# Substitutions in a minibinder against a Hermetia illucens bZIP protein

The target was a bZIP domain-containing protein from Hermetia illucens, and the sequence used may represent a single domain. The site ran along one face of a long helix and into the C-terminal stretch beyond it.

Target sequence: MPHDQKRERKTSLAPLSPCPIPDISDDELVSISVRDLNRTLKLRGLTRDEIVRMKQRRRTLKNRGYAASCRIKRIEQKDVLETEKSQEWHDLEHIQDENDAIRHEIETWRSKYESLKKFASANKIPLPPELETC

The starting design was a 66-residue minibinder that laid two helices against this site.

Starting sequence: MSDSETDEEKFIEELKDVIKQIKKAVRRMLKKIKKLKKKGGPGKESEDLKTIGPILSFADKAVAAF

This is the structural model for those sequences.
Amino acid sequence: MPHDQKRERKTSLAPLSPCPIPDISDDELVSISVRDLNRTLKLRGLTRDEIVRMKQRRRTLKNRGYAASCRIKRIEQKDVLETEKSQEWHDLEHIQDENDAIRHEIETWRSKYESLKKFASANKIPLPPELETC
Amino acid sequence: MSDSETDEEKFIEELKDVIKQIKKAVRRMLKKIKKLKKKGGPGKESEDLKTIGPILSFADKAVAAF
């Protein structure tokens, strides 16, 4: 429940220092099963003291809801992309509205053209024959 | 100079101006259609091109007739 209340979270915890072992990301550290943890850290060449500290770091990350923090980051990135897509959609809509206005303007001018053409016919004003087929 | 000759000249100029305005508006619409195409707009551009092409051809022919 608390991790679902994004805007209401007032809990502030001290930021963790960067991981002292660069070959193991915090994502990897929390995702390793307890069964494989010791073997993986030994294979990475960690001393016994370093293994103890990384196990403590893993427990701290899990207690602070590290997985929920990663989910929140993905949600924020999605929101940024959706905002940019919405702005592009509004730009396209505006261009389409301008185009619709121009289409109406053309219809208005064509109506005036037809009126002048009728006037010319009624008053026997000579026009080029090409205009009769338009 | 005859006023009736001037009236006919004024009428022909008005008709030419209307044709020029149609041509100008069609060119502006064509620019907007091309902009929509570049931005990946809907497939509506092909319908607009079907409508606008004959009108542009008319306007070019009508202007050249004078």

All structures were computed, and every verdict on binding came from a prediction about the interface, not from a measurement. Each round modified the current lead, initially the starting design, and was judged against it.

## Round 1: Phe11→Val/Phe58→Asp

Phe11→Val/Phe58→Asp was expected to weaken binding severely. In the binder's first helix, Phe11 had rested against target Leu116, Phe119, Ala120 and Ile125, while Phe58 in the second helix met target Tyr113 and Cys134. The variant could not be placed reliably on the target and was discarded. Removing two aromatic rings from largely nonpolar surfaces was a likely cause, although their separate effects were unresolved.

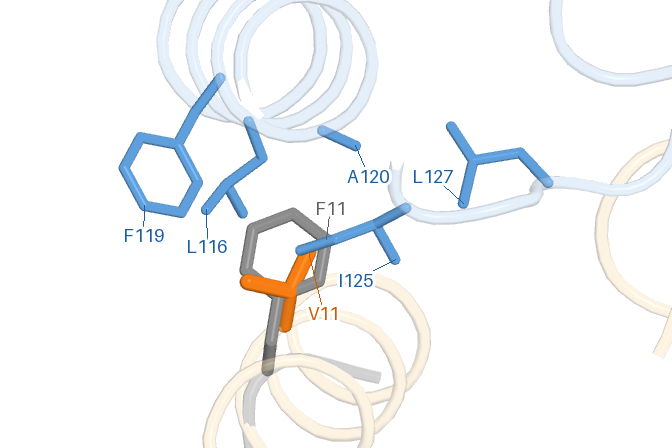
Phe11→Val beside target Leu116, Phe119, Ala120 and Ile125, with the old side chain in gray, the new one in orange and target residues in blue. Dashes in these pictures mark polar contacts in a single prediction; the discussion ignores those that don't recur across predictions.

## Round 2: Met29→Phe

Met29→Phe left predicted binding to the target essentially unchanged. Like methionine, the ring at this first-helix position lay against target Asn99, Ile102 and Arg103, and it also reached Ile106. Binder Lys32, however, lost its packing with target Glu98 and Asn99, which may have offset the gain. Met29 was retained.

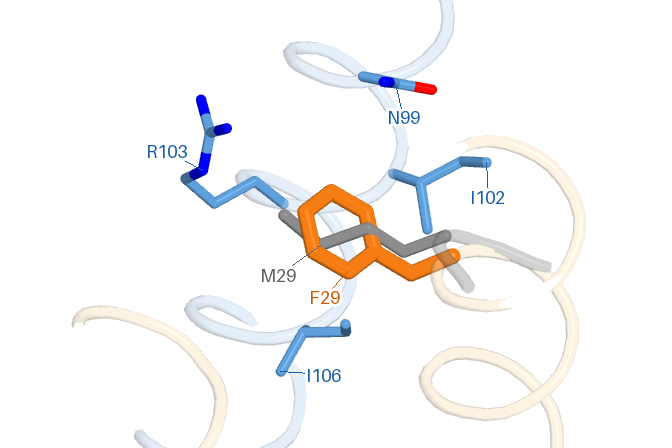
Met29→Phe with target Asn99, Ile102, Arg103 and Ile106.

## Round 3: Gln21→Asp

The Gln21→Asp variant was predicted to be a far worse binder than the current lead. Gln21, in the first helix, had leaned on target Trp109, and the variant yielded no dependable bound structure. A short, charged aspartate is costly to remove from water and probably made a poor partner for the indole ring. The substitution was dropped.

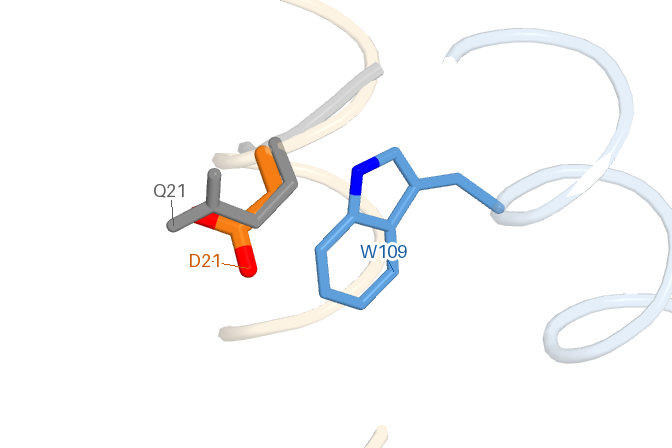
Gln21→Asp with target Trp109.

## Round 4: Phe11→Ile

Modelled binding of the target deteriorated after Phe11→Ile. Isoleucine still touched target Phe119 but no longer reached Leu116, Ala120 or Ile125, and binder Glu14 lost its salt bridge to target Lys112. Hydrophobicity alone appeared insufficient here, since the smaller, β-branched side chain did not span the patch covered by the ring. Phe11 stayed.

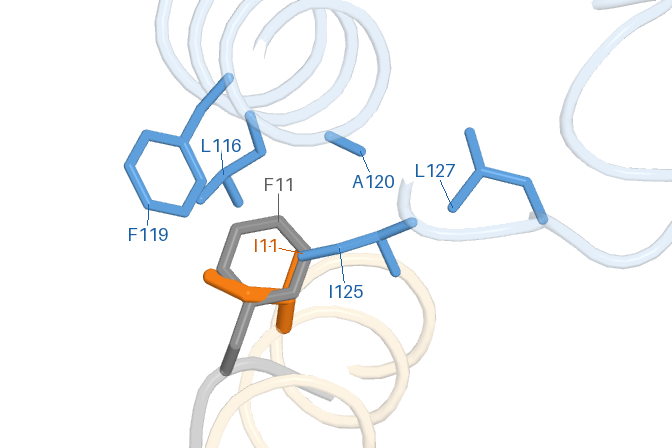
Phe11→Ile with target Leu116, Phe119, Ala120 and Ile125.

## Round 5: Met29→Ile/Asp48→Ser

Met29→Ile/Asp48→Ser was expected to weaken binding greatly. Ile29 preserved contact with target Asn99, Ile102 and Arg103, although binder Lys32 came away from Asn99. In the second helix, Asp48 had formed a hydrogen bond with target Asn99 and a salt bridge with Arg103, whereas serine made no lasting contact. Serine's short reach may have contributed, but so may β-branching at position 29. Neither substitution was kept.

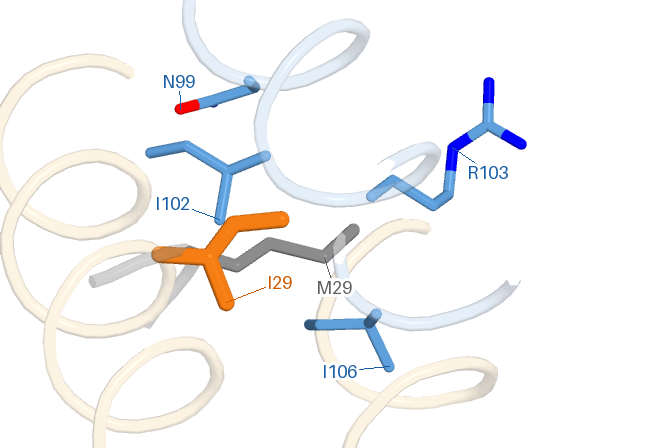
Met29→Ile with target Asn99, Ile102, Arg103 and Ile106.

## Round 6: Val26→Ala

Val26→Ala strengthened predicted binding to the target. Valine at this first-helix position had sat against target Ile106, which alanine only grazed, and binder Ile55 lost contact with target Arg110. These losses did not explain the gain, though alanine's greater helix propensity or some relief of crowding might have played a part. The variant became the current lead.

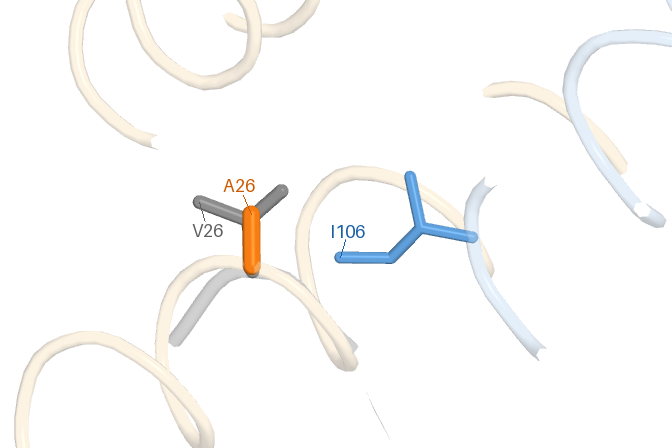
Val26→Ala with target Ile106.

## Round 7: Glu8→Val/Asp48→Gln

The Glu8→Val/Asp48→Gln variant was computed to be about as good a binder as the current lead. Near the start of the first helix, valine only brushed target Ile125, against which Glu8 had packed. Asp48 was already making only marginal contact with target Gln96 and Asn99 in this lead, and glutamine similarly skimmed Asn99, so there may have been little to lose. The pair was not adopted.

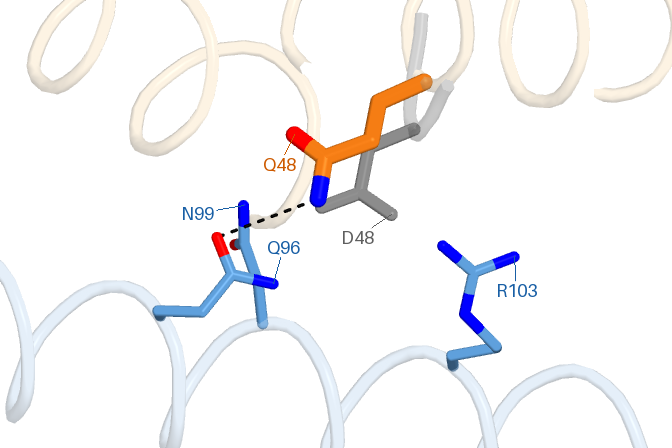
Asp48→Gln with target Gln96, Asn99 and Arg103.

## Round 8: Gln21→Arg

Predicted binding remained comparable after Gln21→Arg. Arginine lay against target Trp109 as glutamine had, while binder Lys32 lost contact with target Ile102. Together with the aspartate result, this suggested that the tryptophan accepted a longer neutral or positive neighbor more readily than a short acidic one. Gln21 was retained.

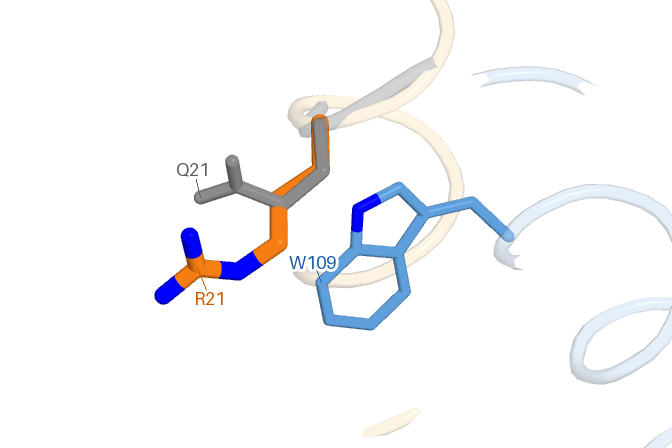
Gln21→Arg with target Trp109.

## Round 9: Ala65→Glu

Ala65→Glu was expected to weaken binding sharply. At the end of the second helix, alanine had nestled against target Pro128, Glu130 and Leu131. Glutamate lost Leu131 and brought its negative charge close to Glu130, making repulsion a plausible cause. Binder Leu15 and Phe66 also parted from target Leu127 and Pro128, respectively. The variant was rejected.

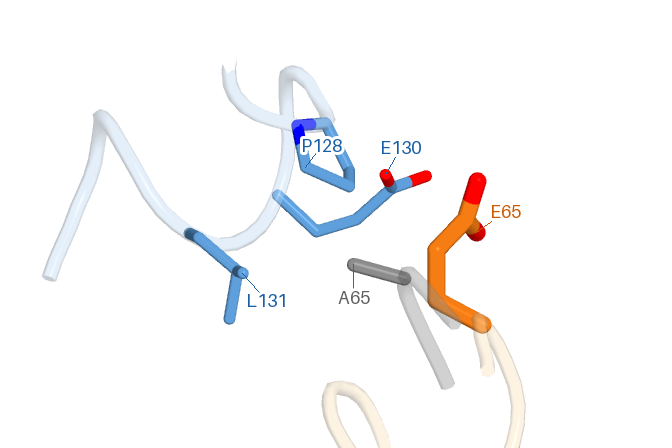
Ala65→Glu with target Pro128, Glu130 and Leu131.

## Round 10: Met29→Gln/Ala65→Leu

Met29→Gln/Ala65→Leu left computed binding about the same. Met29 packed only against target Arg103 in this lead, whereas glutamine hydrogen-bonded to target Asn99 and touched Ile102 and Ile106. Leu65 kept all of alanine's partners, suggesting that charge had mattered more than bulk in the previous round. Elsewhere, the first helix gained contacts while binder Ile55 lost target Ile106. The pair was not carried forward.

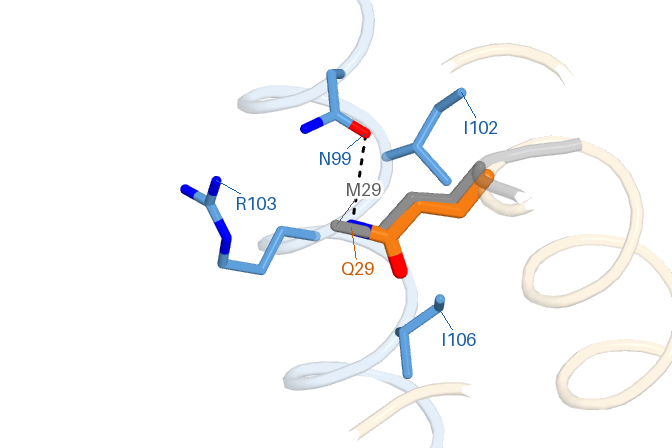
Met29→Gln with target Asn99, Ile102, Arg103 and Ile106.

## Round 11: Pro42→Asp

The Pro42→Asp variant was predicted to bind about as well as the current lead. Both side chains, in the loop between the binder's helices, made only glancing contact with target Gln96, consistent with a peripheral role. Binder Lys39 gained contact with target Ile95 and binder Asp48 hydrogen-bonded to target Asn99, while binder Ile55 lost target Ile106. Pro42 stayed.

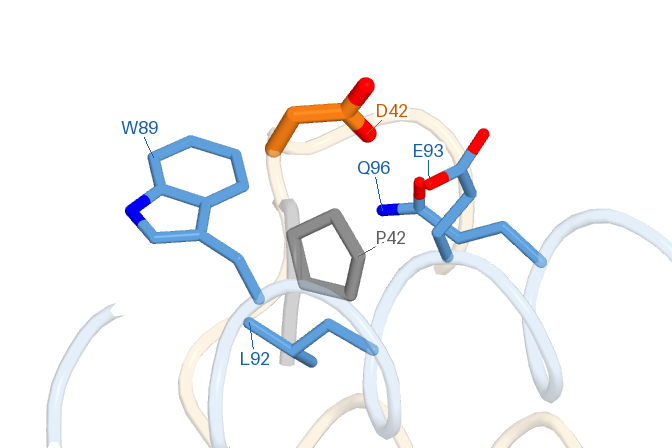
Pro42→Asp with target Trp89, Leu92, Glu93 and Gln96.

## Round 12: Phe58→Met

Modelled binding remained comparable after Phe58→Met. The ring had contacted target Arg110, Tyr113 and Cys134, of which methionine kept only Cys134. A flexible nonpolar side chain therefore seemed sufficient at this position. The current lead was unchanged.

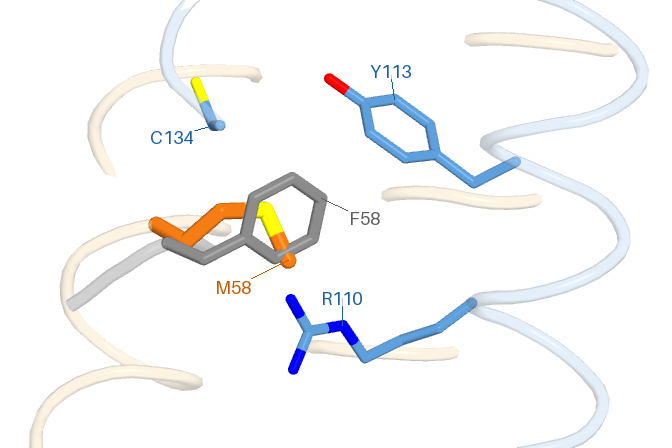
Phe58→Met with target Arg110, Tyr113 and Cys134.

## Round 13: Leu15→Trp/Val18→Ile

Leu15→Trp/Val18→Ile was expected to weaken binding markedly. In the first helix, Trp15 kept leucine's contacts with target Tyr113, Leu116 and Leu127 and added Pro128 and Leu131. Ile18, like valine, met target Trp109, Lys112 and Tyr113. However, binder Glu14 lost its salt bridge, and binder Ile19 and Phe66 separated from target Tyr113 and Pro128, respectively. The added bulk may have pushed neighboring contacts apart, though neither substitution could be blamed individually. Both were dropped.

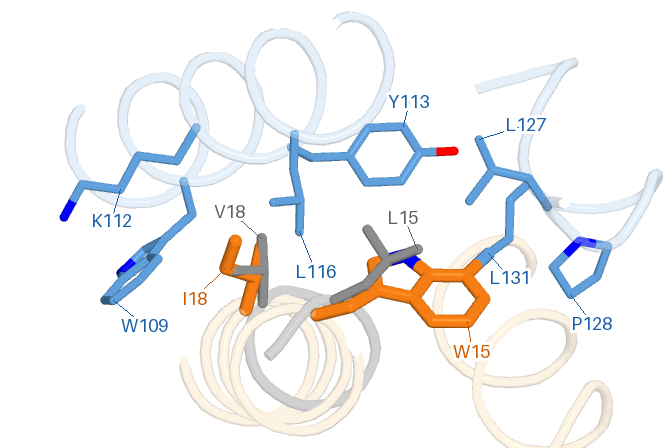
Leu15→Trp/Val18→Ile with target Trp109, Lys112, Tyr113, Leu116, Leu127, Pro128 and Leu131.

## Round 14: Ala25→Leu/Thr51→Tyr

Ala25→Leu/Thr51→Tyr strengthened predicted binding. In the first helix, Ala25 had reached only target Ile106, while leucine also covered Ile102 and Glu105. In the second, Thr51 had lacked a stable target partner, while tyrosine lay against target Arg103 and Glu107 and hydrogen-bonded to the latter. Binder Met29 gained a backbone hydrogen bond with target Asn99, and binder Ile55 regained target Arg110, although the salt bridge from binder Arg28 to target Glu105 disappeared.

The larger side chains probably filled unused space along the target helix, but their contributions were not separated. Both joined Ala26 in the current lead.

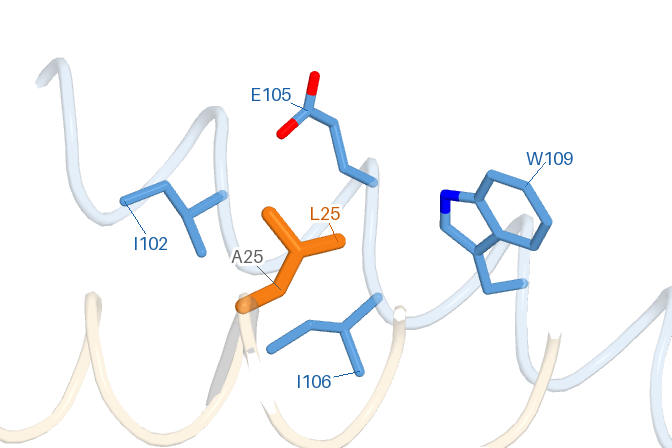
Ala25→Leu with target Ile102, Glu105, Ile106 and Trp109.

## Round 15: Glu14→Tyr

The Glu14→Tyr variant was computed to be a binder on par with the current lead. Tyrosine at this first-helix position gave up the salt bridge to target Lys112 but stayed against Leu116, and binder Leu25 gained contact with target Trp109. The salt bridge thus appeared dispensable or replaceable by packing. Glu14 was retained.

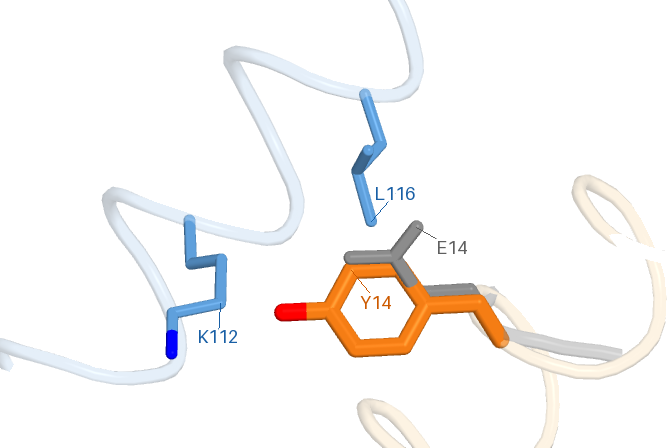
Glu14→Tyr with target Lys112 and Leu116.

## Round 16: Glu8→Gln

Predicted binding of the target stayed comparable after Glu8→Gln. The similarly shaped amide rested on target Ile125 just as glutamate had, suggesting that this contact did not depend on charge. The substitution was not adopted.

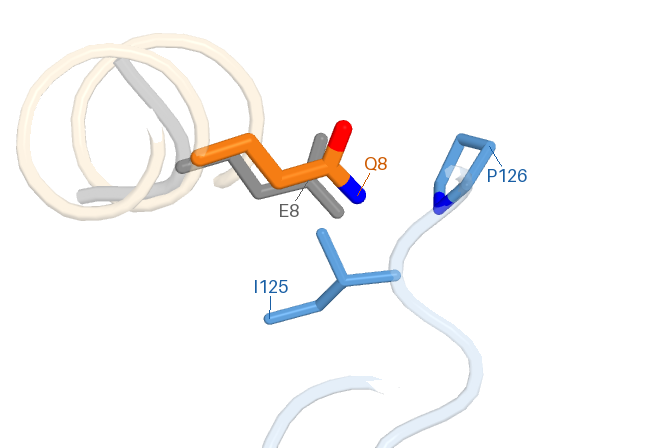
Glu8→Gln with target Ile125 and Pro126.

## Round 17: Leu15→Gln

Leu15→Gln was expected to weaken binding severely. Glutamine remained against target Tyr113 and Leu116 but lost Leu127. Binder Val18 also lost target Leu116, and the backbone hydrogen bond between binder Met29 and target Asn99 disappeared. Placing a polar amide in this hydrophobic cluster probably cost hydration that nothing repaid. Leu15 was kept.

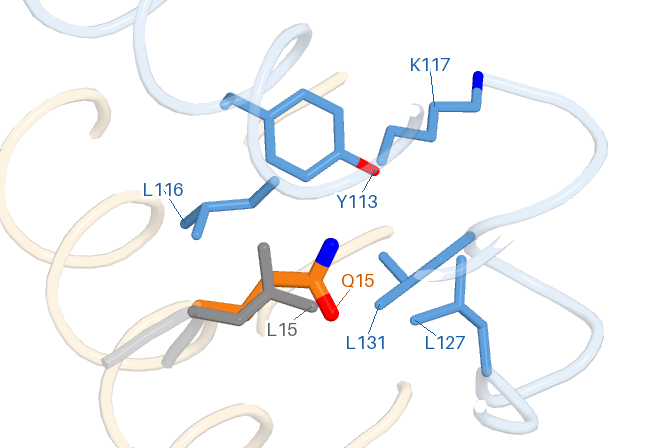
Leu15→Gln with target Tyr113, Leu116, Lys117, Leu127 and Leu131.

## Round 18: Lys39→Arg

Lys39→Arg left modelled binding effectively unchanged. At the end of the first helix, arginine maintained contact with target Leu92 and added a salt bridge to Glu88. Ion pairs at an interface's edge compete with water, which may explain the lack of benefit. Lys39 was retained.

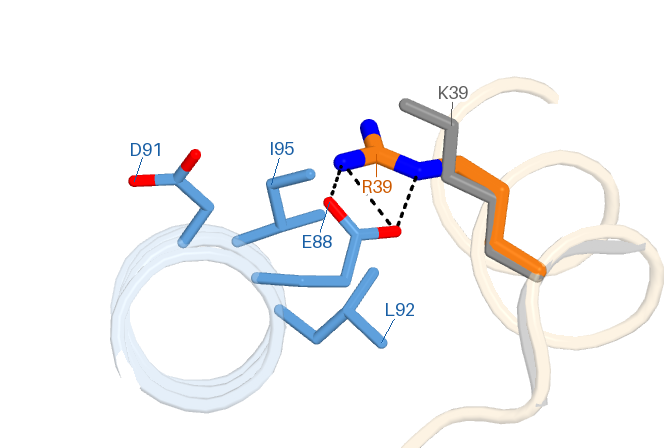
Lys39→Arg with target Glu88, Asp91, Leu92 and Ile95.

## The final design: Ala25→Leu/Val26→Ala/Thr51→Tyr

The lead from round 14 was the best design overall. It was predicted to bind better than the starting design, and its interface was modelled with confidence.

Final sequence: MSDSETDEEKFIEELKDVIKQIKKLARRMLKKIKKLKKKGGPGKESEDLKYIGPILSFADKAVAAF

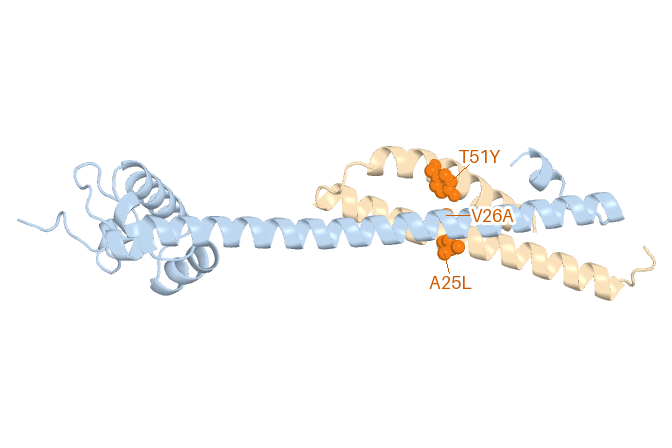
The whole final complex, with the target in pale blue, the binder in pale orange and side chains that differ from the start as orange spheres.

## What the predictions favored

The predictions favored a closely fitted hydrophobic core, with phenylalanine at binder position 11 spanning target Leu116, Phe119, Ala120 and Ile125, and leucine at position 15 against target Tyr113, Leu116 and Leu127. Binder Val18 and Ile22 continued this surface to target Trp109, where position 21 accepted glutamine or arginine. Around target Ile102 to Glu107, the preferred arrangement was a small alanine at binder position 26, with leucine at 25 and tyrosine at 51 taken as a pair. Position 58 accepted phenylalanine or methionine, and the changes tried at positions 8, 14, 39 and 42 made little predicted difference.

The predictions argued against a smaller branched residue at binder position 11, a polar one at 15, and added bulk at 15 and 18 together. They also disfavored isoleucine at 29 combined with serine at 48, aspartate at 21 facing target Trp109, and a negative charge at 65 beside target Glu130.